# A helical minibinder against a protein-glutamate methylesterase

A glutamate projects from a helix at the centre of this binding site, with other acidic side chains and small hydrophobic patches around it. It belongs to the target, a protein-glutamate methylesterase from Bacteroidota, of which the sequence below may be a single domain.

Target: MRESIELIVIGGSAGAFLPVLDIVRSLPKGFKYPILIVLHRKYSSQYDLDKLLSEQSDVKIKEINDKERIEPGIAYLCPPDYHVLIEKEKIFSLDKSETLWYSRPSIDVAFESAIDVYGKKILGILLSGANRDGADGLLALKEIGGKTIVQDLQEAKFNAMPSAAISQAAQTMILTIEQIKEYLVILSANG

Starting design, a minibinder of 63 residues: MLLSEEEAEIRLRFVRRLARRASRRGASPRFKRFVERVLARFARRVASRYDRDIERLYRLVRR

All structures here were modelled, so every effect on binding is a prediction, not a measurement.

In the starting design, both binder helices converged on that glutamate, target E112. Helix 1 reached it with R11 and F14, and helix 2 with V38 and R41, while the connecting loop lay against target D95, S97 and E98. Each trial introduced mutations into the best design so far. Throughout, residues numbered up to 63 are the binder's, and those with higher numbers are the target's.

## The helices around E112

Trial 1 combined F14E/R45Q. F14 had rested against target L100, D108, E112 and D136, whereas R45 only grazed E143 and I144. The variant ranked far lower than the starting design. The binder adopted a different pose, in which neither new residue kept a stable contact. A carboxylate placed among acidic side chains was probably repelled.

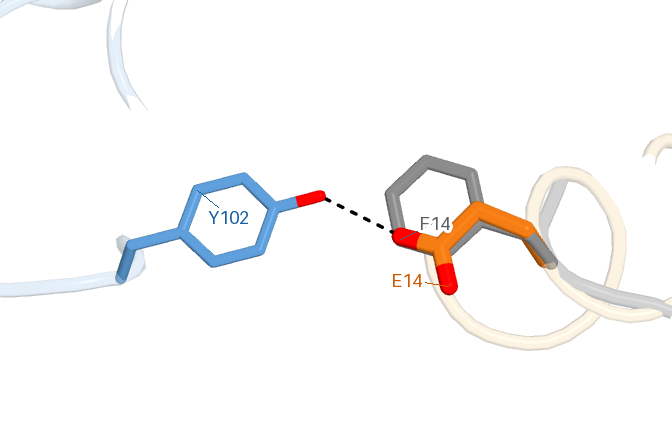
F14E near target Y102, with the old binder superimposed on the new pose, the old side chain in gray, the new one in orange and the target residue in blue. Throughout, dashed lines are the polar contacts of just the one model drawn; the description keeps to bonds found in a majority of the models.

In trial 2, R11Y/F31Y replaced an arginine that formed a salt bridge with target E112 and touched E143, and a phenylalanine that lay on S97 and V109. Predicted binding was much weaker. The binder could not be placed reliably, so the lost charge and the added hydroxyl at position 31 remained only possible causes.

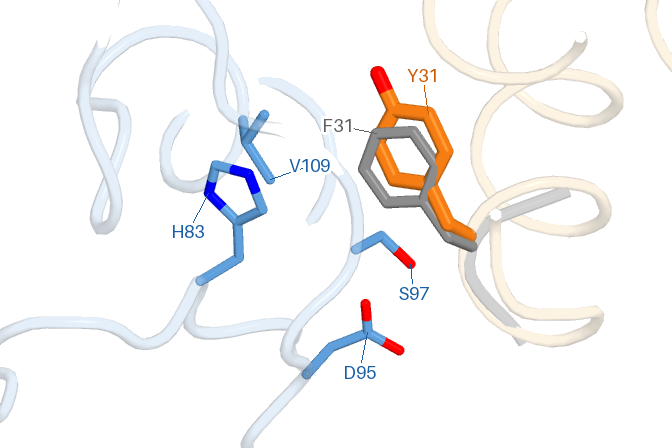
F31Y, overlaid on the earlier pose, with target H83, D95, S97 and V109.

Trial 3 made R41K/R45A. R41 had paired with target E112 and D116, hydrogen-bonded to the E112 backbone and leaned on I115; R45 was peripheral. This design scored far below the start. In its altered pose, K41 bonded to the backbone of target L100, and A45 had no lasting contact. Lysine keeps the charge, but probably could not reproduce the spread of hydrogen bonds that a guanidinium group offers.

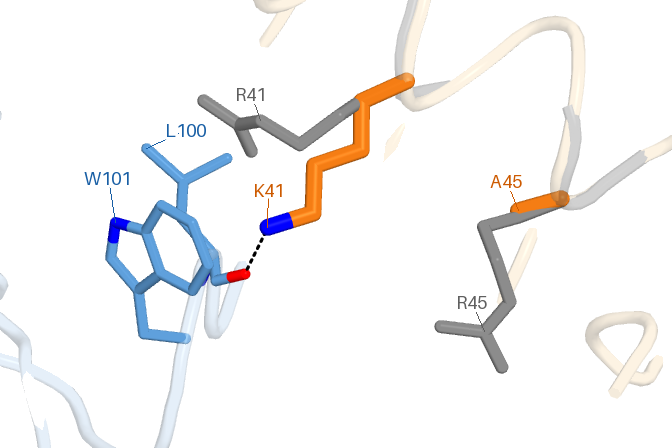
R41K/R45A with target L100 and W101, the old binder superimposed on the new pose.

Trial 4, R11H/R17L/R45H, changed the arginine paired with target E112, the one lying across L100 and W101, and the one skimming E143. The variant was predicted to bind far more weakly. No dependable pose emerged, although removing so much positive charge would be expected to reduce attraction to an acidic surface.

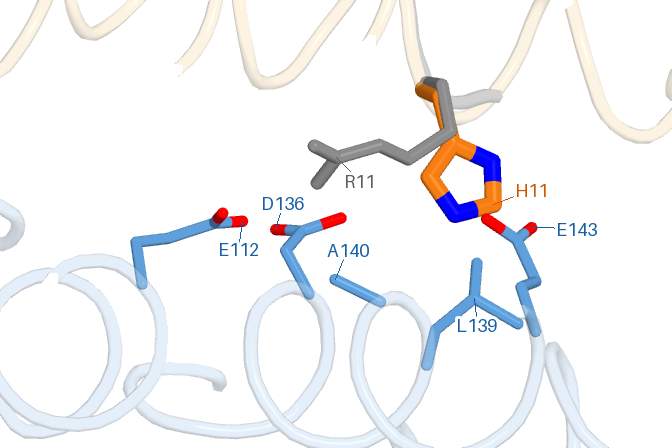
R11H, overlaid on the earlier pose, with target E112, D136, L139, A140 and E143.

Trial 5 introduced F14T/R37H, altering the ring between target L100 and E112 and an arginine that formed a salt bridge with D116. The pair was predicted to be strongly deleterious. T14 reached only D136, H37 scarcely met D116, and binder R21 lost its salt bridge to E98. Both replacements seemed too short to do their predecessors' work.

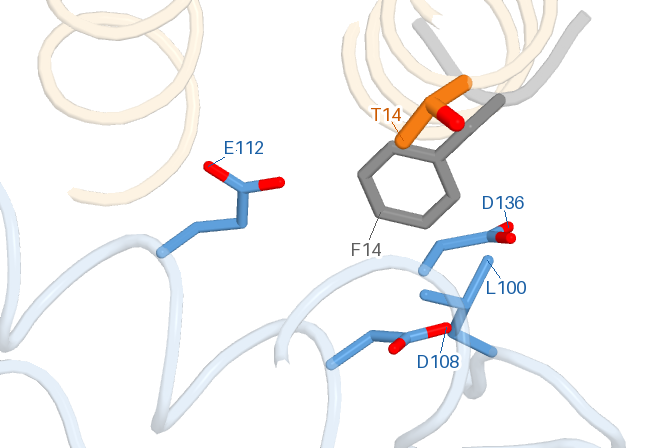
F14T with target L100, D108, E112 and D136.

## The connecting loop and its flanking helices

Trial 6 tested R11H/G26Q/R30L. R11 had paired with target E112, and G26 had brushed K96, S97 and E98. R30 had lain over L85 and S93, bridging to E87 and D95 and bonding to the L94 backbone. The design ranked lower than the start. H11 settled against L139 and A140 and hydrogen-bonded to E143, Q26 stayed marginal, and L30 touched only L85 and E87. Binder R24 took over the E98 salt bridge from R21. Losing the polar network of R30 plausibly outweighed the gains.

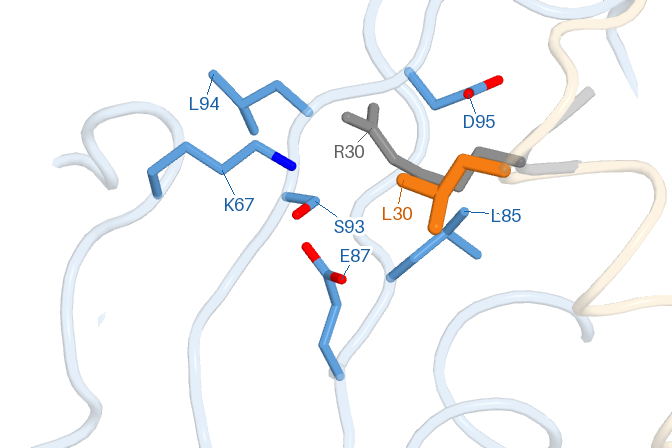
R30L with target L85, E87, S93, L94 and D95.

In trial 7, the mutations were R21E/F34E. R21 had engaged target E98, L100 and the T99 backbone, while F34 covered L85, V109, E112 and S113. Predicted binding was far weaker, and the binder's position was uncertain. Each new carboxylate would have faced a target glutamate, and E34 would also have been a poor partner for the hydrophobic L85 and V109.

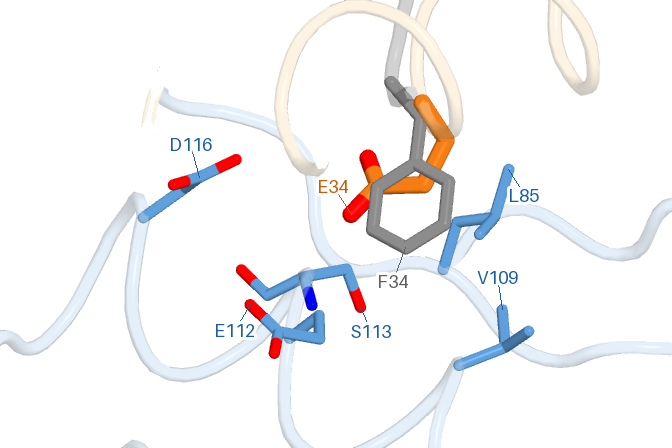
F34E with target L85, V109, E112, S113 and D116.

Trial 8, F14Y/F31M, exchanged the ring beside target L100 and E112 and the ring on S97 and V109. It scored far below the start. Y14 hydrogen-bonded to E112 but left L100, which binder L18 now touched. M31 lay against H83, D95 and S97 without reaching V109, and R21 lost its bonds to E98 and T99. The new hydrogen bond apparently did not offset the disturbed packing.

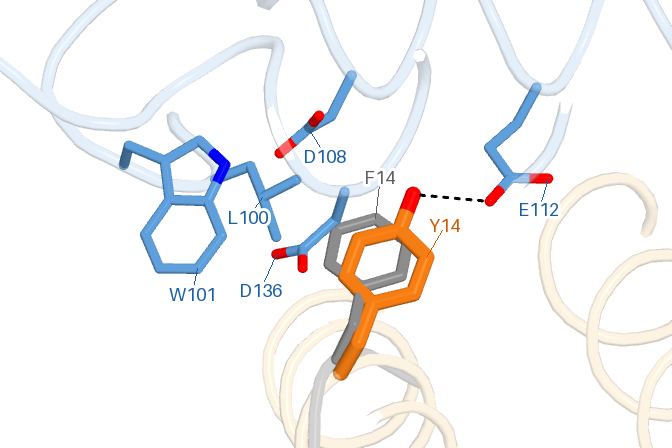
F14Y with target L100, W101, D108, E112 and D136.

Trial 9 brought together F14H/R21A/G26S. F14 had sat among target L100, D108, E112 and D136, R21 had paired with E98, and G26 had made only glancing contact. The variant ranked higher and became the best design so far, carrying all three mutations forward. H14 stayed against D108 and D136 and hydrogen-bonded to E112, A21 touched E98, and S26 remained marginal. Binder L18 gained contact with L100 and R11 with A140, although S28 lost a hydrogen bond to S97. A compact ring that donates hydrogen bonds may suit this acidic cluster, but its effect was not separated from those of the other mutations.

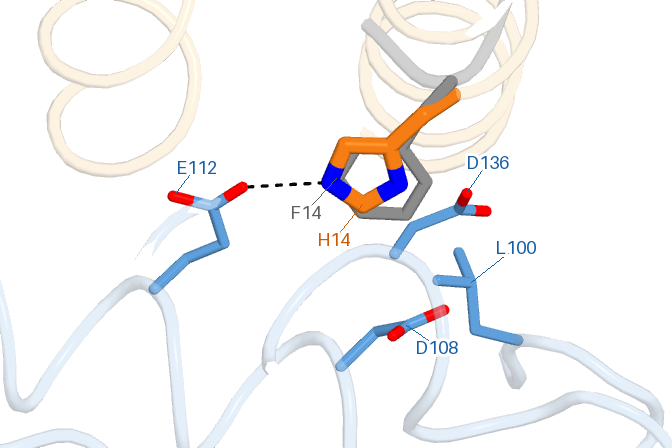
F14H with target L100, D108, E112 and D136.

## The acidic centre and its borders

Trial 10 applied A21G/V38K to this new design, in which A21 touched target E98 and V38 touched E112. The result was predicted to bind much more weakly. K38 formed salt bridges with E112 and D116, yet G21 hardly reached E98 and binder R30 lost its bridge to D95. Glycine may have destabilized helix 1, and lysine may have crowded carboxylates already served by R37 and R41.

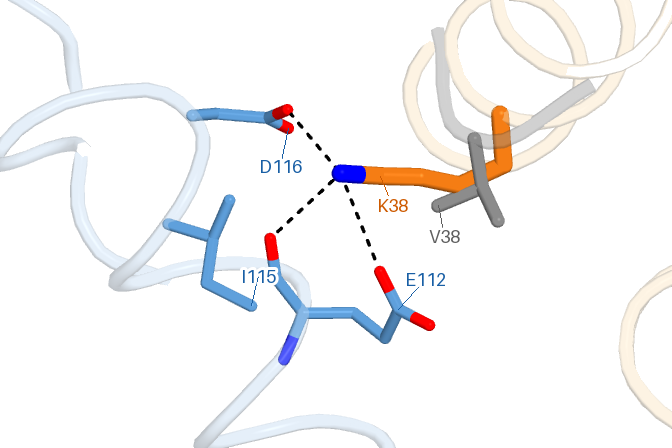
V38K with target E112, I115 and D116.

In trial 11, H14Y/R30F/F34I replaced the histidine bonded to target E112, the arginine paired with E87 and D95, and the ring over L85 and V109. It ranked far lower than the best design so far. Y14 still bonded to E112, but F30 offered packing without salt bridges, and I34 missed V109. Binder R11 lost its bridge to E112, while R45 gained one to E143. Poorer charge pairing and hydrophobic cover at the start of helix 2 probably contributed.

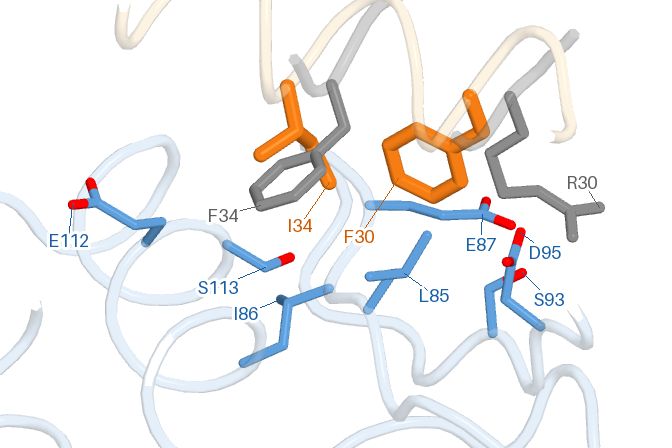
R30F/F34I with target L85, E87, S93, D95, E112 and S113.

Trial 12 made H14T/L18V/R24I, at residues that had contacted target E112, L100 and E98, respectively. The set was predicted to be highly deleterious. T14 hydrogen-bonded to D136 but gave up D108 and E112, V18 only grazed L100, and I24 stayed on E98. Binder R13 gained a salt bridge to D136 but also approached the like charge of target R132. The shorter, β-branched residues at 14 and 18 likely filled the interface less well, and such residues also tend to disfavor helices.

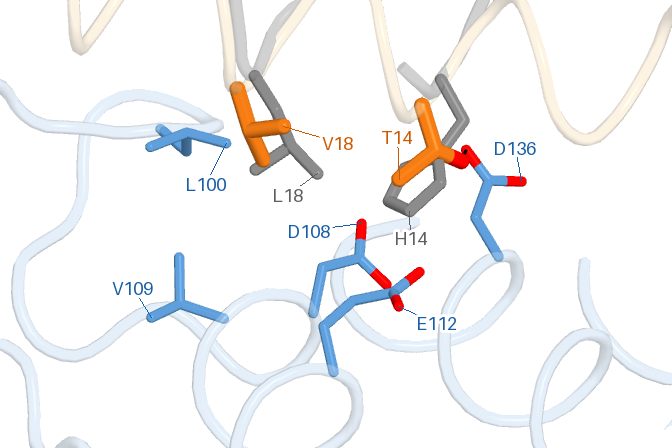
H14T/L18V with target L100, D108, V109, E112 and D136.

## Helix 1 beside L139 and E143

Trial 13 introduced E7V/R11L. E7 had lain close to target E143, while R11 formed salt bridges with E112 and E143 and touched A140. Predicted binding was stronger, and both mutations were carried forward in the new best design so far. V7 nestled against L139 and E143, and L11 against L139 and A140. Binder I10 also met L139, and R45 bonded to the E143 backbone. Relief of charge repulsion, together with a continuous hydrophobic patch, probably more than repaid the lost salt bridges.

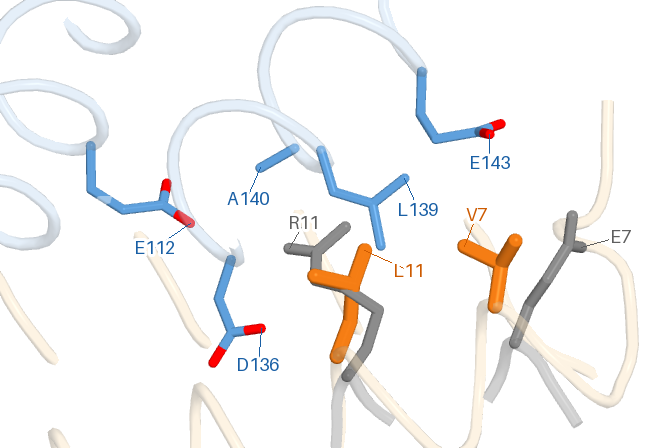
E7V/R11L with target E112, D136, L139, A140 and E143.

## The surface around V109 and the E98 loop

Trial 14 tested S28H/F31A/F34W. S28 had hydrogen-bonded to target D95 and S97, F31 lay on D95, S97 and V109, and F34 spanned L85 and V109. The variant scored far below the best design so far and had no trustworthy pose. Alanine may have left a cavity that the bulkier tryptophan, one helical turn away, could not fill.

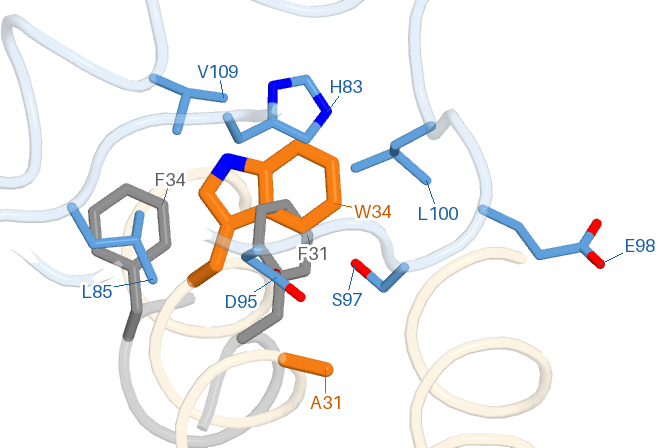
F31A/F34W with target H83, L85, D95, S97 and V109.

In trial 15, L11F/F31D/F34V changed the leucine on target L139 and A140 and both rings on V109. Much weaker binding was predicted. The pose was too uncertain to assign contacts, but D31 would have brought negative charge near D95, and V34 would have covered less hydrophobic surface.

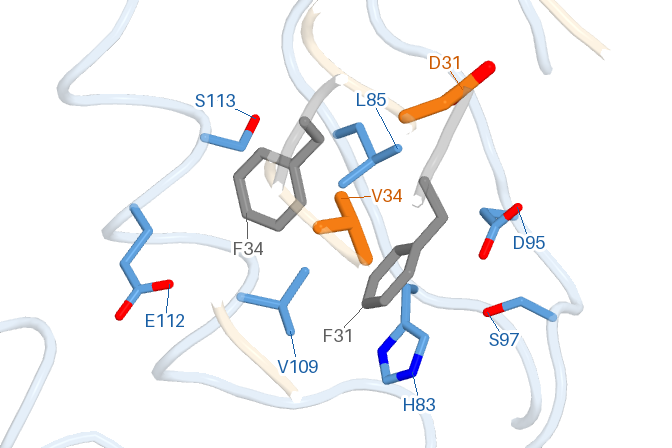
F31D/F34V with target L85, D95, S97, V109, E112 and S113.

Trial 16, L11F/F31H/R41L, altered the same leucine, the ring on target S97 and V109, and the arginine linking E112 and D116. It ranked far lower, with no reliable placement of the binder. Leucine cannot make the polar bonds of R41, which was one plausible cause among the three mutations.

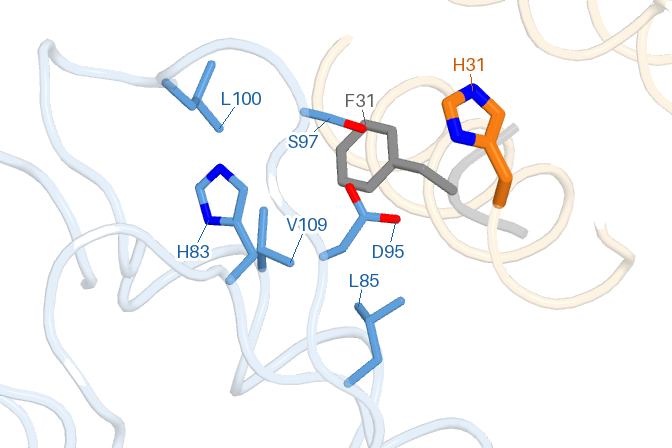
F31H with target H83, L85, D95, S97, L100 and V109.

Trial 17 made A21V/R24K, at two residues resting on target E98. The pair was predicted to be about neutral and was not retained. Both new side chains still touched E98, although binder L18 lost contact with L100. This edge of the interface appeared to tolerate modest changes.

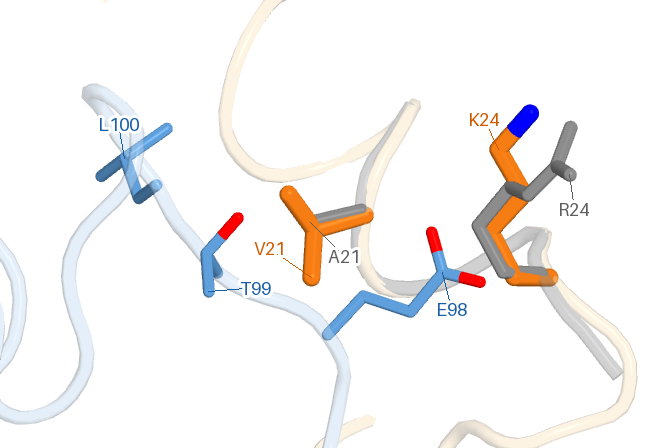
A21V/R24K with target E98, T99 and L100.

Trial 18 combined H14D/F31H/F34L, replacing the histidine among target D108, E112 and D136 and both phenylalanines on V109. The design was predicted to bind far more weakly. Its pose could not be established, but repulsion of D14 would be consistent with trial 1, and poorer packing on V109 may have added to the cost.

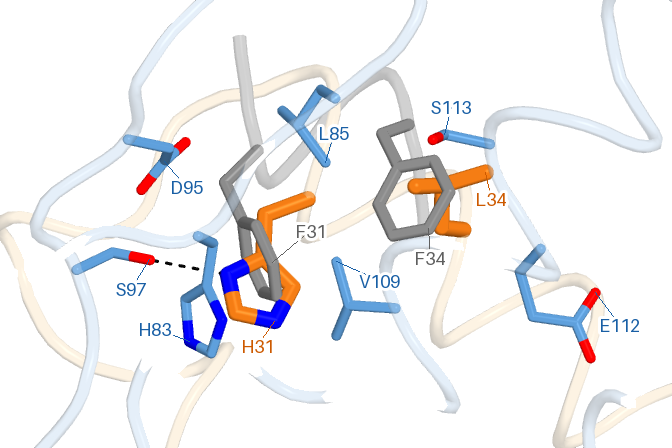
F31H/F34L with target L85, D95, S97, V109, E112 and S113.

## The whole interface

The best design overall came from trial 13. It carried E7V/R11L/F14H/R21A/G26S, ranked far higher than the start and had a confidently modelled interface.

Final design: MLLSEEVAEILLRHVRRLARAASRRSASPRFKRFVERVLARFARRVASRYDRDIERLYRLVRR

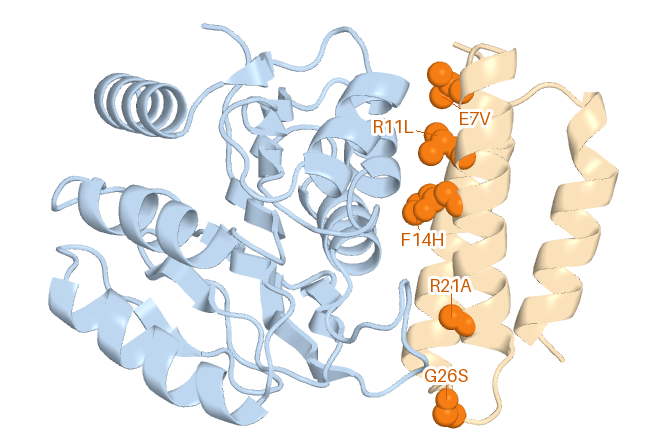
The final complex, with the target in pale blue, the binder in pale orange and the side chains that differ from the start as orange spheres.

The predictions favored a binder that matched this acidic target patch by patch. Opposite target L139 and A140, they preferred aliphatic side chains at binder positions 7 and 11, alongside I10. At position 14, among target D108, E112 and D136, the best design had histidine; variants with acids, threonine or tyrosine all ranked far lower, so a hydrogen bond to E112 was not sufficient. Over target V109 and its neighbors, the predictions favored phenylalanine at 31 and 34. They also favored keeping arginine at 30, facing E87 and D95, and at 37 and 41, facing the helix that bears E112 and D116. Positions 21 and 24 seemed less dependent on arginine.

Because mutations always came in groups, these preferences are inferences. The changes that the predictions argued against were placing acids opposite the target's carboxylates, replacing the paired phenylalanines, and giving up the salt-bridging arginines of helix 2. An added salt bridge did not guarantee stronger predicted binding, and some could be surrendered where hydrophobic packing took their place.